The target was a plasmid stabilization protein from Candidatus Nomurabacteria.

Target sequence: MDKNEKLLRKLSKEDRDRIILAVALIHSNDFQMLDFKKLSGVKDLYRVRVGKFRIKFRTHTTYNEIIEIVRRNDNTY

Starting antibody Fv, numbered sequentially along its heavy (HC) and light (LC) chains: VH: QVQLQQSGAELMKPGASVKISCKSTGYNSIYYWIEWIKQRPGHGLEWIGEIFLQIGFVNYNEKFKGKATFTADTSSNTAYMQLSSLTFEDSAVYYCARQDLMKVTPALEYWGQGTSVTVSS VL: DIVMTQSPSSLSASLGGRVTITCKASQDIGKHIGWYQHRPGKGPRLLIHYASTLQPGIPSRFSGGGSGRDYSFNISNLEPEDIATYYCLQYNSGSTFGGGTKLEIK

Here is the predicted structure of the unmutated complex.
Amino acid sequence: MDKNEKLLRKLSKEDRDRIILAVALIHSNDFQMLDFKKLSGVKDLYRVRVGKFRIKFRTHTTYNEIIEIVRRNDNTY
Amino acid sequence: QVQLQQSGAELMKPGASVKISCKSTGYNSIYYWIEWIKQRPGHGLEWIGEIFLQIGFVNYNEKFKGKATFTADTSSNTAYMQLSSLTFEDSAVYYCARQDLMKVTPALEYWGQGTSVTVSS
Amino acid sequence: DIVMTQSPSSLSASLGGRVTITCKASQDIGKHIGWYQHRPGKGPRLLIHYASTLQPGIPSRFSGGGSGRDYSFNISNLEPEDIATYYCLQYNSGSTFGGGTKLEIK
Repeated sequence: MDKNEKLLRKLSKEDRDRIILAVALIHSNDFQMLDFKKLSGVKDLYRVRVGKFRIKFRTHTTYNEIIEIVRRNDNTY
Repeated sequence: QVQLQQSGAELMKPGASVKISCKSTGYNSIYYWIEWIKQRPGHGLEWIGEIFLQIGFVNYNEKFKGKATFTADTSSNTAYMQLSSLTFEDSAVYYCARQDLMKVTPALEYWGQGTSVTVSS
Repeated sequence: DIVMTQSPSSLSASLGGRVTITCKASQDIGKHIGWYQHRPGKGPRLLIHYASTLQPGIPSRFSGGGSGRDYSFNISNLEPEDIATYYCLQYNSGSTFGGGTKLEIK
């Protein structure tokens, strides 16, 4: 079972909807509405902030790959 | 304006499977959920689950896991729900509803007309 | 699973009157509750979300409130078109409808 799916299933609809919209915008390369940044020192790696969460993704030639979704207030970034 | 058109009524035998469609027309966004809701006569509304059409992410009510399967065809803006191993308790009116995430108002204002499924031997 | 206990299951009230419907959640749902109207022959209609936020185009005689596990929904100045079944829906974790309240007006 995907860790990202496990997280999404436990979230409130409001939080899940924010994250799902952000993921969909990432997949569409529609970054204008996203609080996103390139992560330094790593090629093609980015993060998006969504409320209490952050989404790490990597760009590829024809698509974007969601790497992880984590809560910002956890003991991780 | 968004409209949801569901497939027509179905008469089914126990043990069969049925697939219900929900087509969105009048689109102005690709970022939306399709929600599926069951209503049996004399019973209330039950949430079956949802699918986010653009990326195909699904979320099922545990009660309906193994019973309902959601799919989507993004090119035609159509969501599908398949009900498997039909029993008499699956006889109901099934609604789809749409929630657009690009709108500020979190509203399920767009509802299909309902699809009646009747399971009888 | 979050259980939503909706009360009462049916109501009869006079035109111009006021009714109150309640939903109690089996756990704290953080105001993630909506109220829906379901008239015969029509699809359900969302009236209120996030416990008290009225949907655009819905008359202000509909209102809601509550927090934690305990939520209420009110209709004042009852009109004939208010004859319907009303449902709460929690959306904090998955979604669960209450059992519904059938409203009749005399």

All structures and binding outcomes described here were computed rather than measured.

The first step combined HC I55L, HC L108M and LC N92H, and was predicted to enhance affinity. In CDR-H2, Leu55 kept the isoleucine's contacts with target Ile20 and Ala24 and also reached Val23 and His27, perhaps because leucine branches farther from the backbone. In CDR-L3, His92 replaced a glancing contact with a backbone-to-backbone hydrogen bond to target Lys13. HC Phe57 gained contact with target Arg9, while HC position 108 stayed off the interface. No change could be credited alone, and all three were carried forward in the new incumbent.

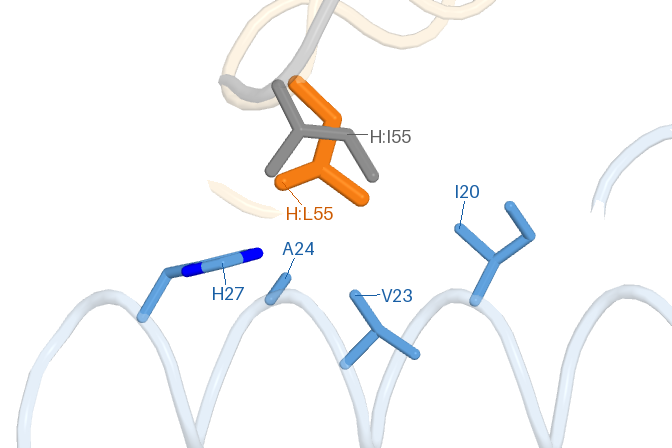
HC I55L beside target Ile20, Val23, Ala24 and His27, with the old side chain gray, the new one orange and target residues blue. These views use one predicted model apiece and draw its polar contacts as dashes; the text goes by what most predictions agree on, which may be fewer bonds.

The variant with HC S29N, HC F57Y and LC S93M was predicted to bind about as well as the incumbent, which was retained. HC Tyr57 kept the phenylalanine's packing against target Leu8 and Ile20 but lost Glu5 and Arg9. LC Met93 reached target Leu11 and Ser12, where serine had made no lasting contact, so gain and loss may have cancelled. HC position 29 engaged nothing either way.

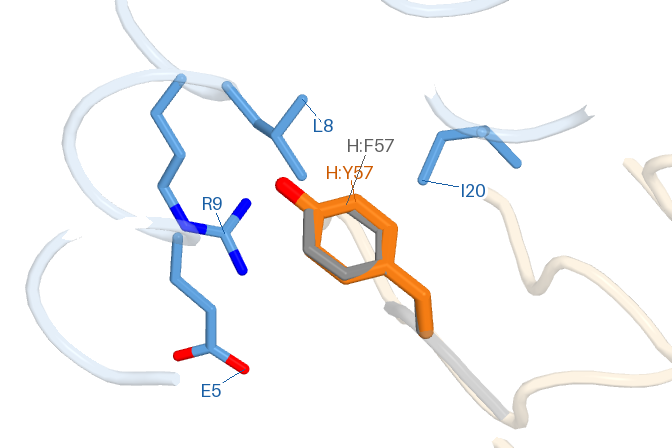
HC F57Y with target Glu5, Leu8, Arg9 and Ile20.

Relative to the incumbent, HC Y31E, Q54K, L55F and L101Y together were expected to bind far worse. HC Tyr31 had covered target Leu21, Ala24 and Leu25 and, like HC Gln54, hydrogen-bonded to Ser28. The variant could not be placed reliably. Putting charges beside this hydrophobic patch while enlarging two packing leucines plausibly spoiled the fit.

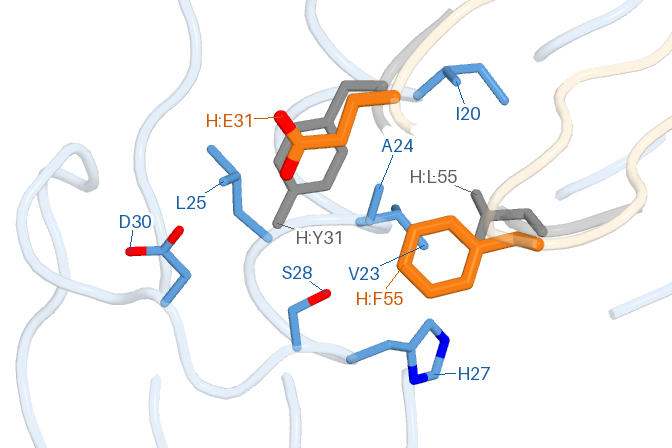
HC L55F and Y31E laid onto the incumbent's pose, near target Ile20, Val23, Ala24, Leu25 and Ser28.

Modelling suggested that HC E50D, HC L101I and LC H92L greatly hindered recognition of the target. No dependable pose emerged. HC Glu50 had formed a salt bridge with target Arg16, which the shorter aspartate might struggle to reach. Isoleucine might also have fitted less well where HC Leu101 lay against target Asp17 and Leu21. The LC His92 bond had used the backbone, so the effect of replacing that side chain was unclear.

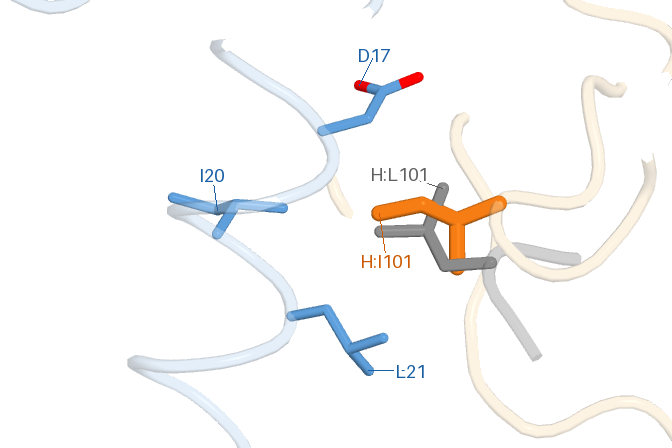
HC L101I with target Asp17, Ile20 and Leu21.

The binder with HC I30L, V58I and L101V was expected to bind less avidly than the incumbent. In CDR-H3, Val101 still touched target Asp17 and Leu21, and HC Ile58 kept a backbone hydrogen bond to target Arg9. However, HC position 30 no longer grazed target Ser28, and target Ala24 lost both its packing with HC Phe52 and its backbone hydrogen bond with HC Gln54. These conservative changes may have shifted how the loops sat on the helix.

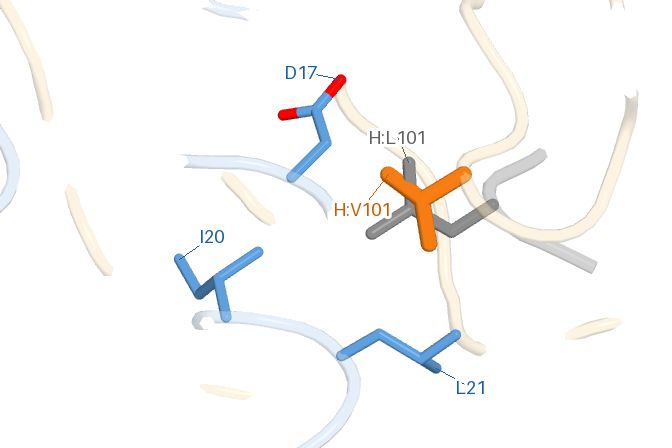
HC L101V with target Asp17, Ile20 and Leu21.

The next step, HC E35W, E50W, F57Q and L101H, was predicted to reduce affinity sharply. It gave no trustworthy structure. Likely liabilities were the loss of the salt bridge to target Arg16, polar replacements for the packing residues HC Phe57 and Leu101, and a bulky tryptophan where HC Glu35 had only skimmed target Lys13.

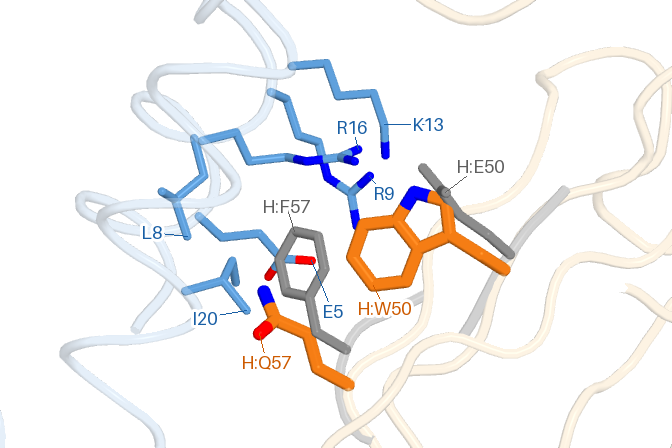
HC F57Q and E50W laid onto the incumbent's pose, near target Leu8, Arg9, Lys13, Arg16 and Ile20.

The HC I30T, E50H and N59Y variant was computed to be a much weaker binder than the incumbent. Its placement was uncertain. HC Ile30 had merely brushed target Ser28, as HC Asn59 had Arg9 and Arg16. Removing the acidic partner of target Arg16 was therefore the simplest explanation, although crowding by the new tyrosine remained possible.

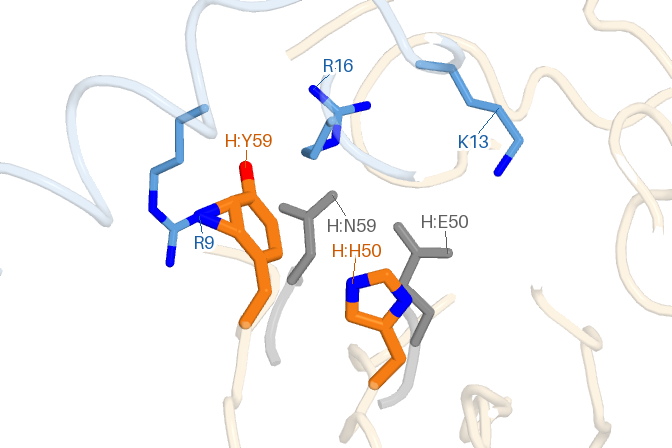
HC N59Y and E50H with target Arg9, Lys13 and Arg16.

Against the incumbent, HC Y31R, F52Y, Q54R and L101V were predicted to bind far worse. The original residues had together covered target Ile20, Leu21, Ala24 and Leu25. Without a settled pose the cause stayed open, but arginines seemed poorly suited to this nonpolar helical face, where burial would strip water from their charges.

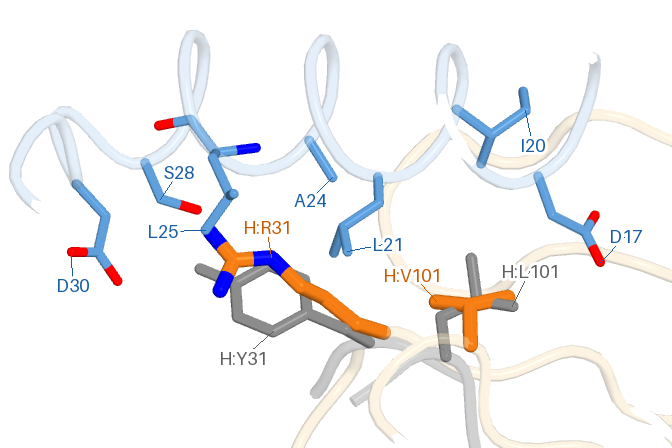
HC Y31R and L101V laid onto the incumbent's pose, near target Asp17, Leu21, Ala24, Leu25 and Ser28.

Our model suggested that HC Y31L, W33R and F57I severely hindered recognition. The binder adopted a different pose. In CDR-H1, Trp33 had packed against target Arg16 and Ile20 and hydrogen-bonded to Asp17, whereas its arginine replacement only grazed His27. HC Leu31 now lay on target Ile20, Val23 and Ala24, and HC Ile57 made no persistent contact. The three aromatics had probably helped to hold the original orientation.

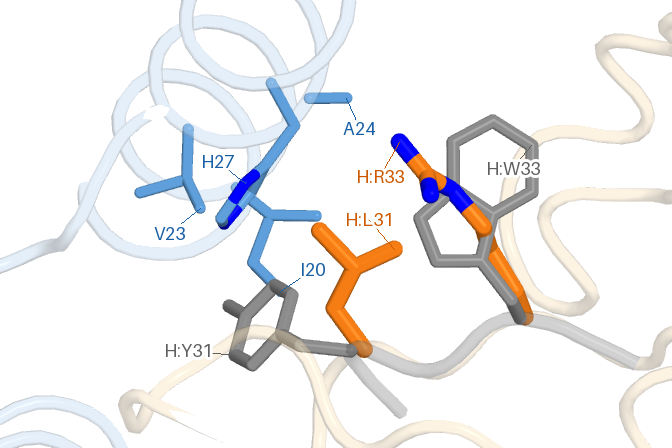
HC Y31L and W33R, with the old binder laid onto the new pose, near target Ile20, Val23, Ala24 and His27.

With HC S29N, HC Q99K and LC Y91S, the binder was expected to hold the target far less avidly. In CDR-H3, Gln99 had hydrogen-bonded to target Lys13 and Asp17; lysine instead put a positive charge near Lys13, suggesting repulsion. LC Ser91 still touched that target lysine, though without the tyrosine's broad ring, and HC Leu55 lost target Ile20. HC position 29 again stayed clear.

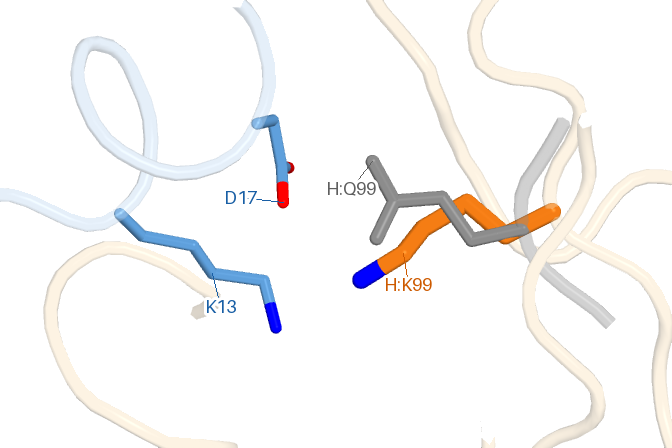
HC Q99K with target Lys13 and Asp17.

HC Q54A, F57Y and N59A with LC S93M were classed by the prediction as affinity-enhancing, and all four entered the incumbent. LC Met93 again reached target Leu11 and Ser12, and HC Tyr57 kept Leu8 and Ile20. That pair had been neutral alongside HC S29N, which pointed toward the CDR-H2 alanines, alone or in combination with it.

The contacts did not explain the gain. HC Ala54 gave up hydrogen bonds to target Ala24 and Ser28, and HC Ala59 scarcely met target Arg16. HC Phe52 also lost target Ala24, while HC Val58 and Gln99 lost their hydrogen bonds to target Arg9 and Asp17, respectively.

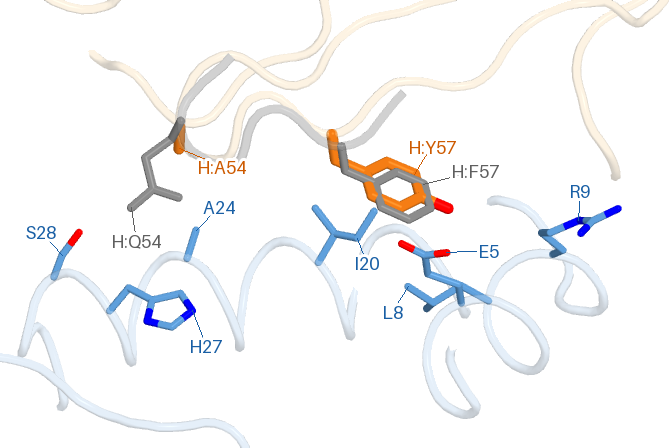
HC F57Y and Q54A with target Leu8, Arg9, Ile20, Ala24 and Ser28.

The variant carrying HC F52R, A54Y and L55S with LC H92R was modelled as a much weaker binder than the new incumbent. No convincing pose was found. HC Phe52 and Leu55 had shared target Ile20, with the leucine extending to Val23 and Ala24, so arginine and serine probably removed useful hydrophobic cover. LC Arg92 may also have been repelled by target Lys13.

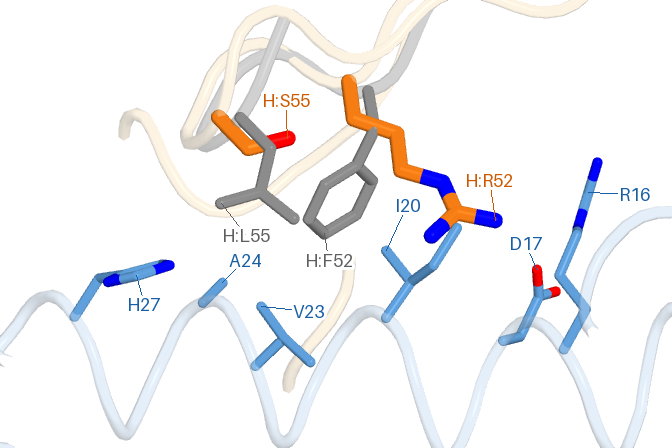
HC F52R and L55S laid onto the incumbent's pose, near target Arg16, Ile20, Val23 and Ala24.

Compared with the incumbent, HC W33Q, Q99S and L101Y with LC Y91N were predicted to bind far worse. HC Trp33 and Leu101 had both contacted target Asp17, while HC Gln99 and LC Tyr91 had held target Lys13. Disturbing both groups plausibly undermined the centre of the site, although the new complex was too uncertain to interpret.

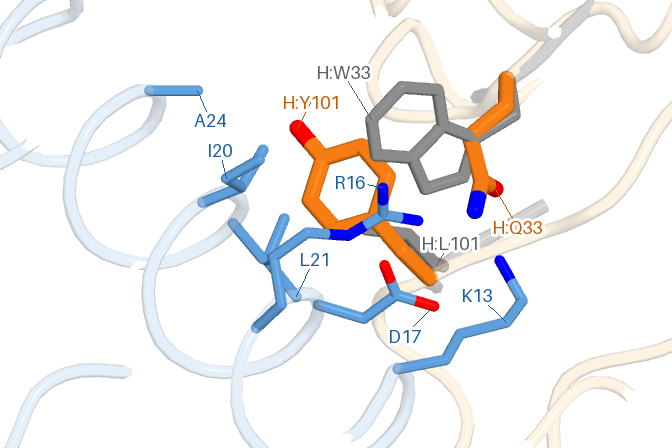
HC L101Y and W33Q laid onto the incumbent's pose, near target Lys13, Arg16, Asp17, Ile20 and Leu21.

The model indicated that HC Y31F, W33V and L55F strongly impaired recognition. It offered no reliable placement. Phenylalanine lacked the hydroxyl with which HC Tyr31 could bond to target Ser28, and valine lacked the surface and hydrogen-bond donor that HC Trp33 presented to target Asp17. HC Phe55 may have been too bulky against target Val23 and Ala24. Hydrophobicity alone seemed insufficient.

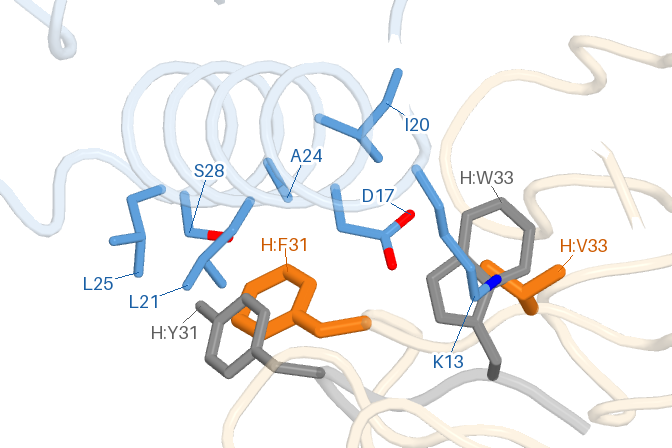
HC Y31F and W33V with target Asp17, Ile20, Leu21, Ala24, Leu25 and Ser28.

The binder with HC E50G, F52M and L55V was expected to bind much less avidly than the incumbent. Glycine abolished the salt bridges that HC Glu50 by then made with target Lys13 and Arg16. HC Met52 preserved contact with target Ile20, but HC Val55 lost Ile20 and Val23, keeping only Ala24. A restored hydrogen bond between HC Gln99 and target Asp17 apparently could not compensate.

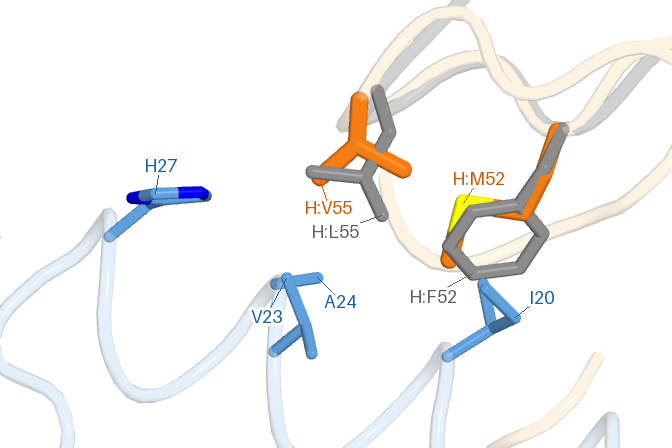
HC L55V and F52M with target Ile20, Val23, Ala24 and His27.

The best design overall carried HC Q54A, I55L, F57Y, N59A and L108M with LC N92H and S93M. It was predicted to bind far better than the start, through a confidently modelled interface.

Final sequence: VH: QVQLQQSGAELMKPGASVKISCKSTGYNSIYYWIEWIKQRPGHGLEWIGEIFLALGYVAYNEKFKGKATFTADTSSNTAYMQLSSLTFEDSAVYYCARQDLMKVTPAMEYWGQGTSVTVSS VL: DIVMTQSPSSLSASLGGRVTITCKASQDIGKHIGWYQHRPGKGPRLLIHYASTLQPGIPSRFSGGGSGRDYSFNISNLEPEDIATYYCLQYHMGSTFGGGTKLEIK

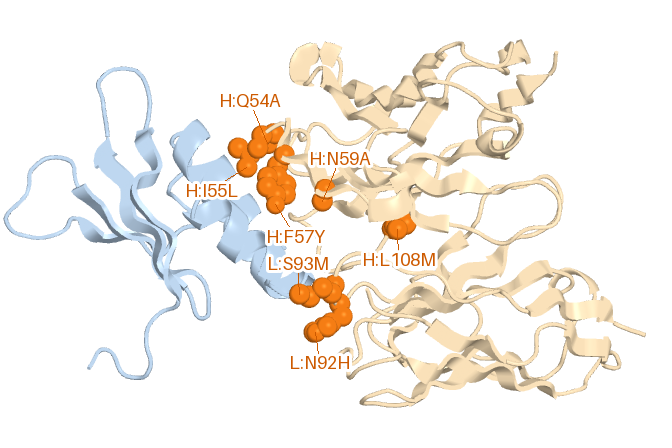
The whole final complex, with the target pale blue, the binder pale orange and side chains that differ from the start as orange spheres.

The predictions favored matching a charged patch and an adjoining hydrophobic face on the target. At target Lys13, Arg16 and Asp17, they favored a full-length acid at HC Glu50, a hydrogen-bonding aromatic at HC Trp33 and a neutral amide at HC Gln99. LC Tyr91 and the backbone of LC His92 also held target Lys13, LC His32 bonded to target Glu14, and the long side chain of LC Met93 reached target Leu11 and Ser12. Along target Ile20 to Leu25, they favored aromatics at HC 31, 52 and 57 and leucines at HC 55 and 101, beside the untested HC Met102. Alanine sufficed at HC 54 and 59.

They disfavored removing or shortening HC Glu50, adding positive charge near target Lys13, placing charged or small polar groups on the hydrophobic face, and reshaping either leucine. Because every step bundled several changes, these preferences remained inferences from combinations.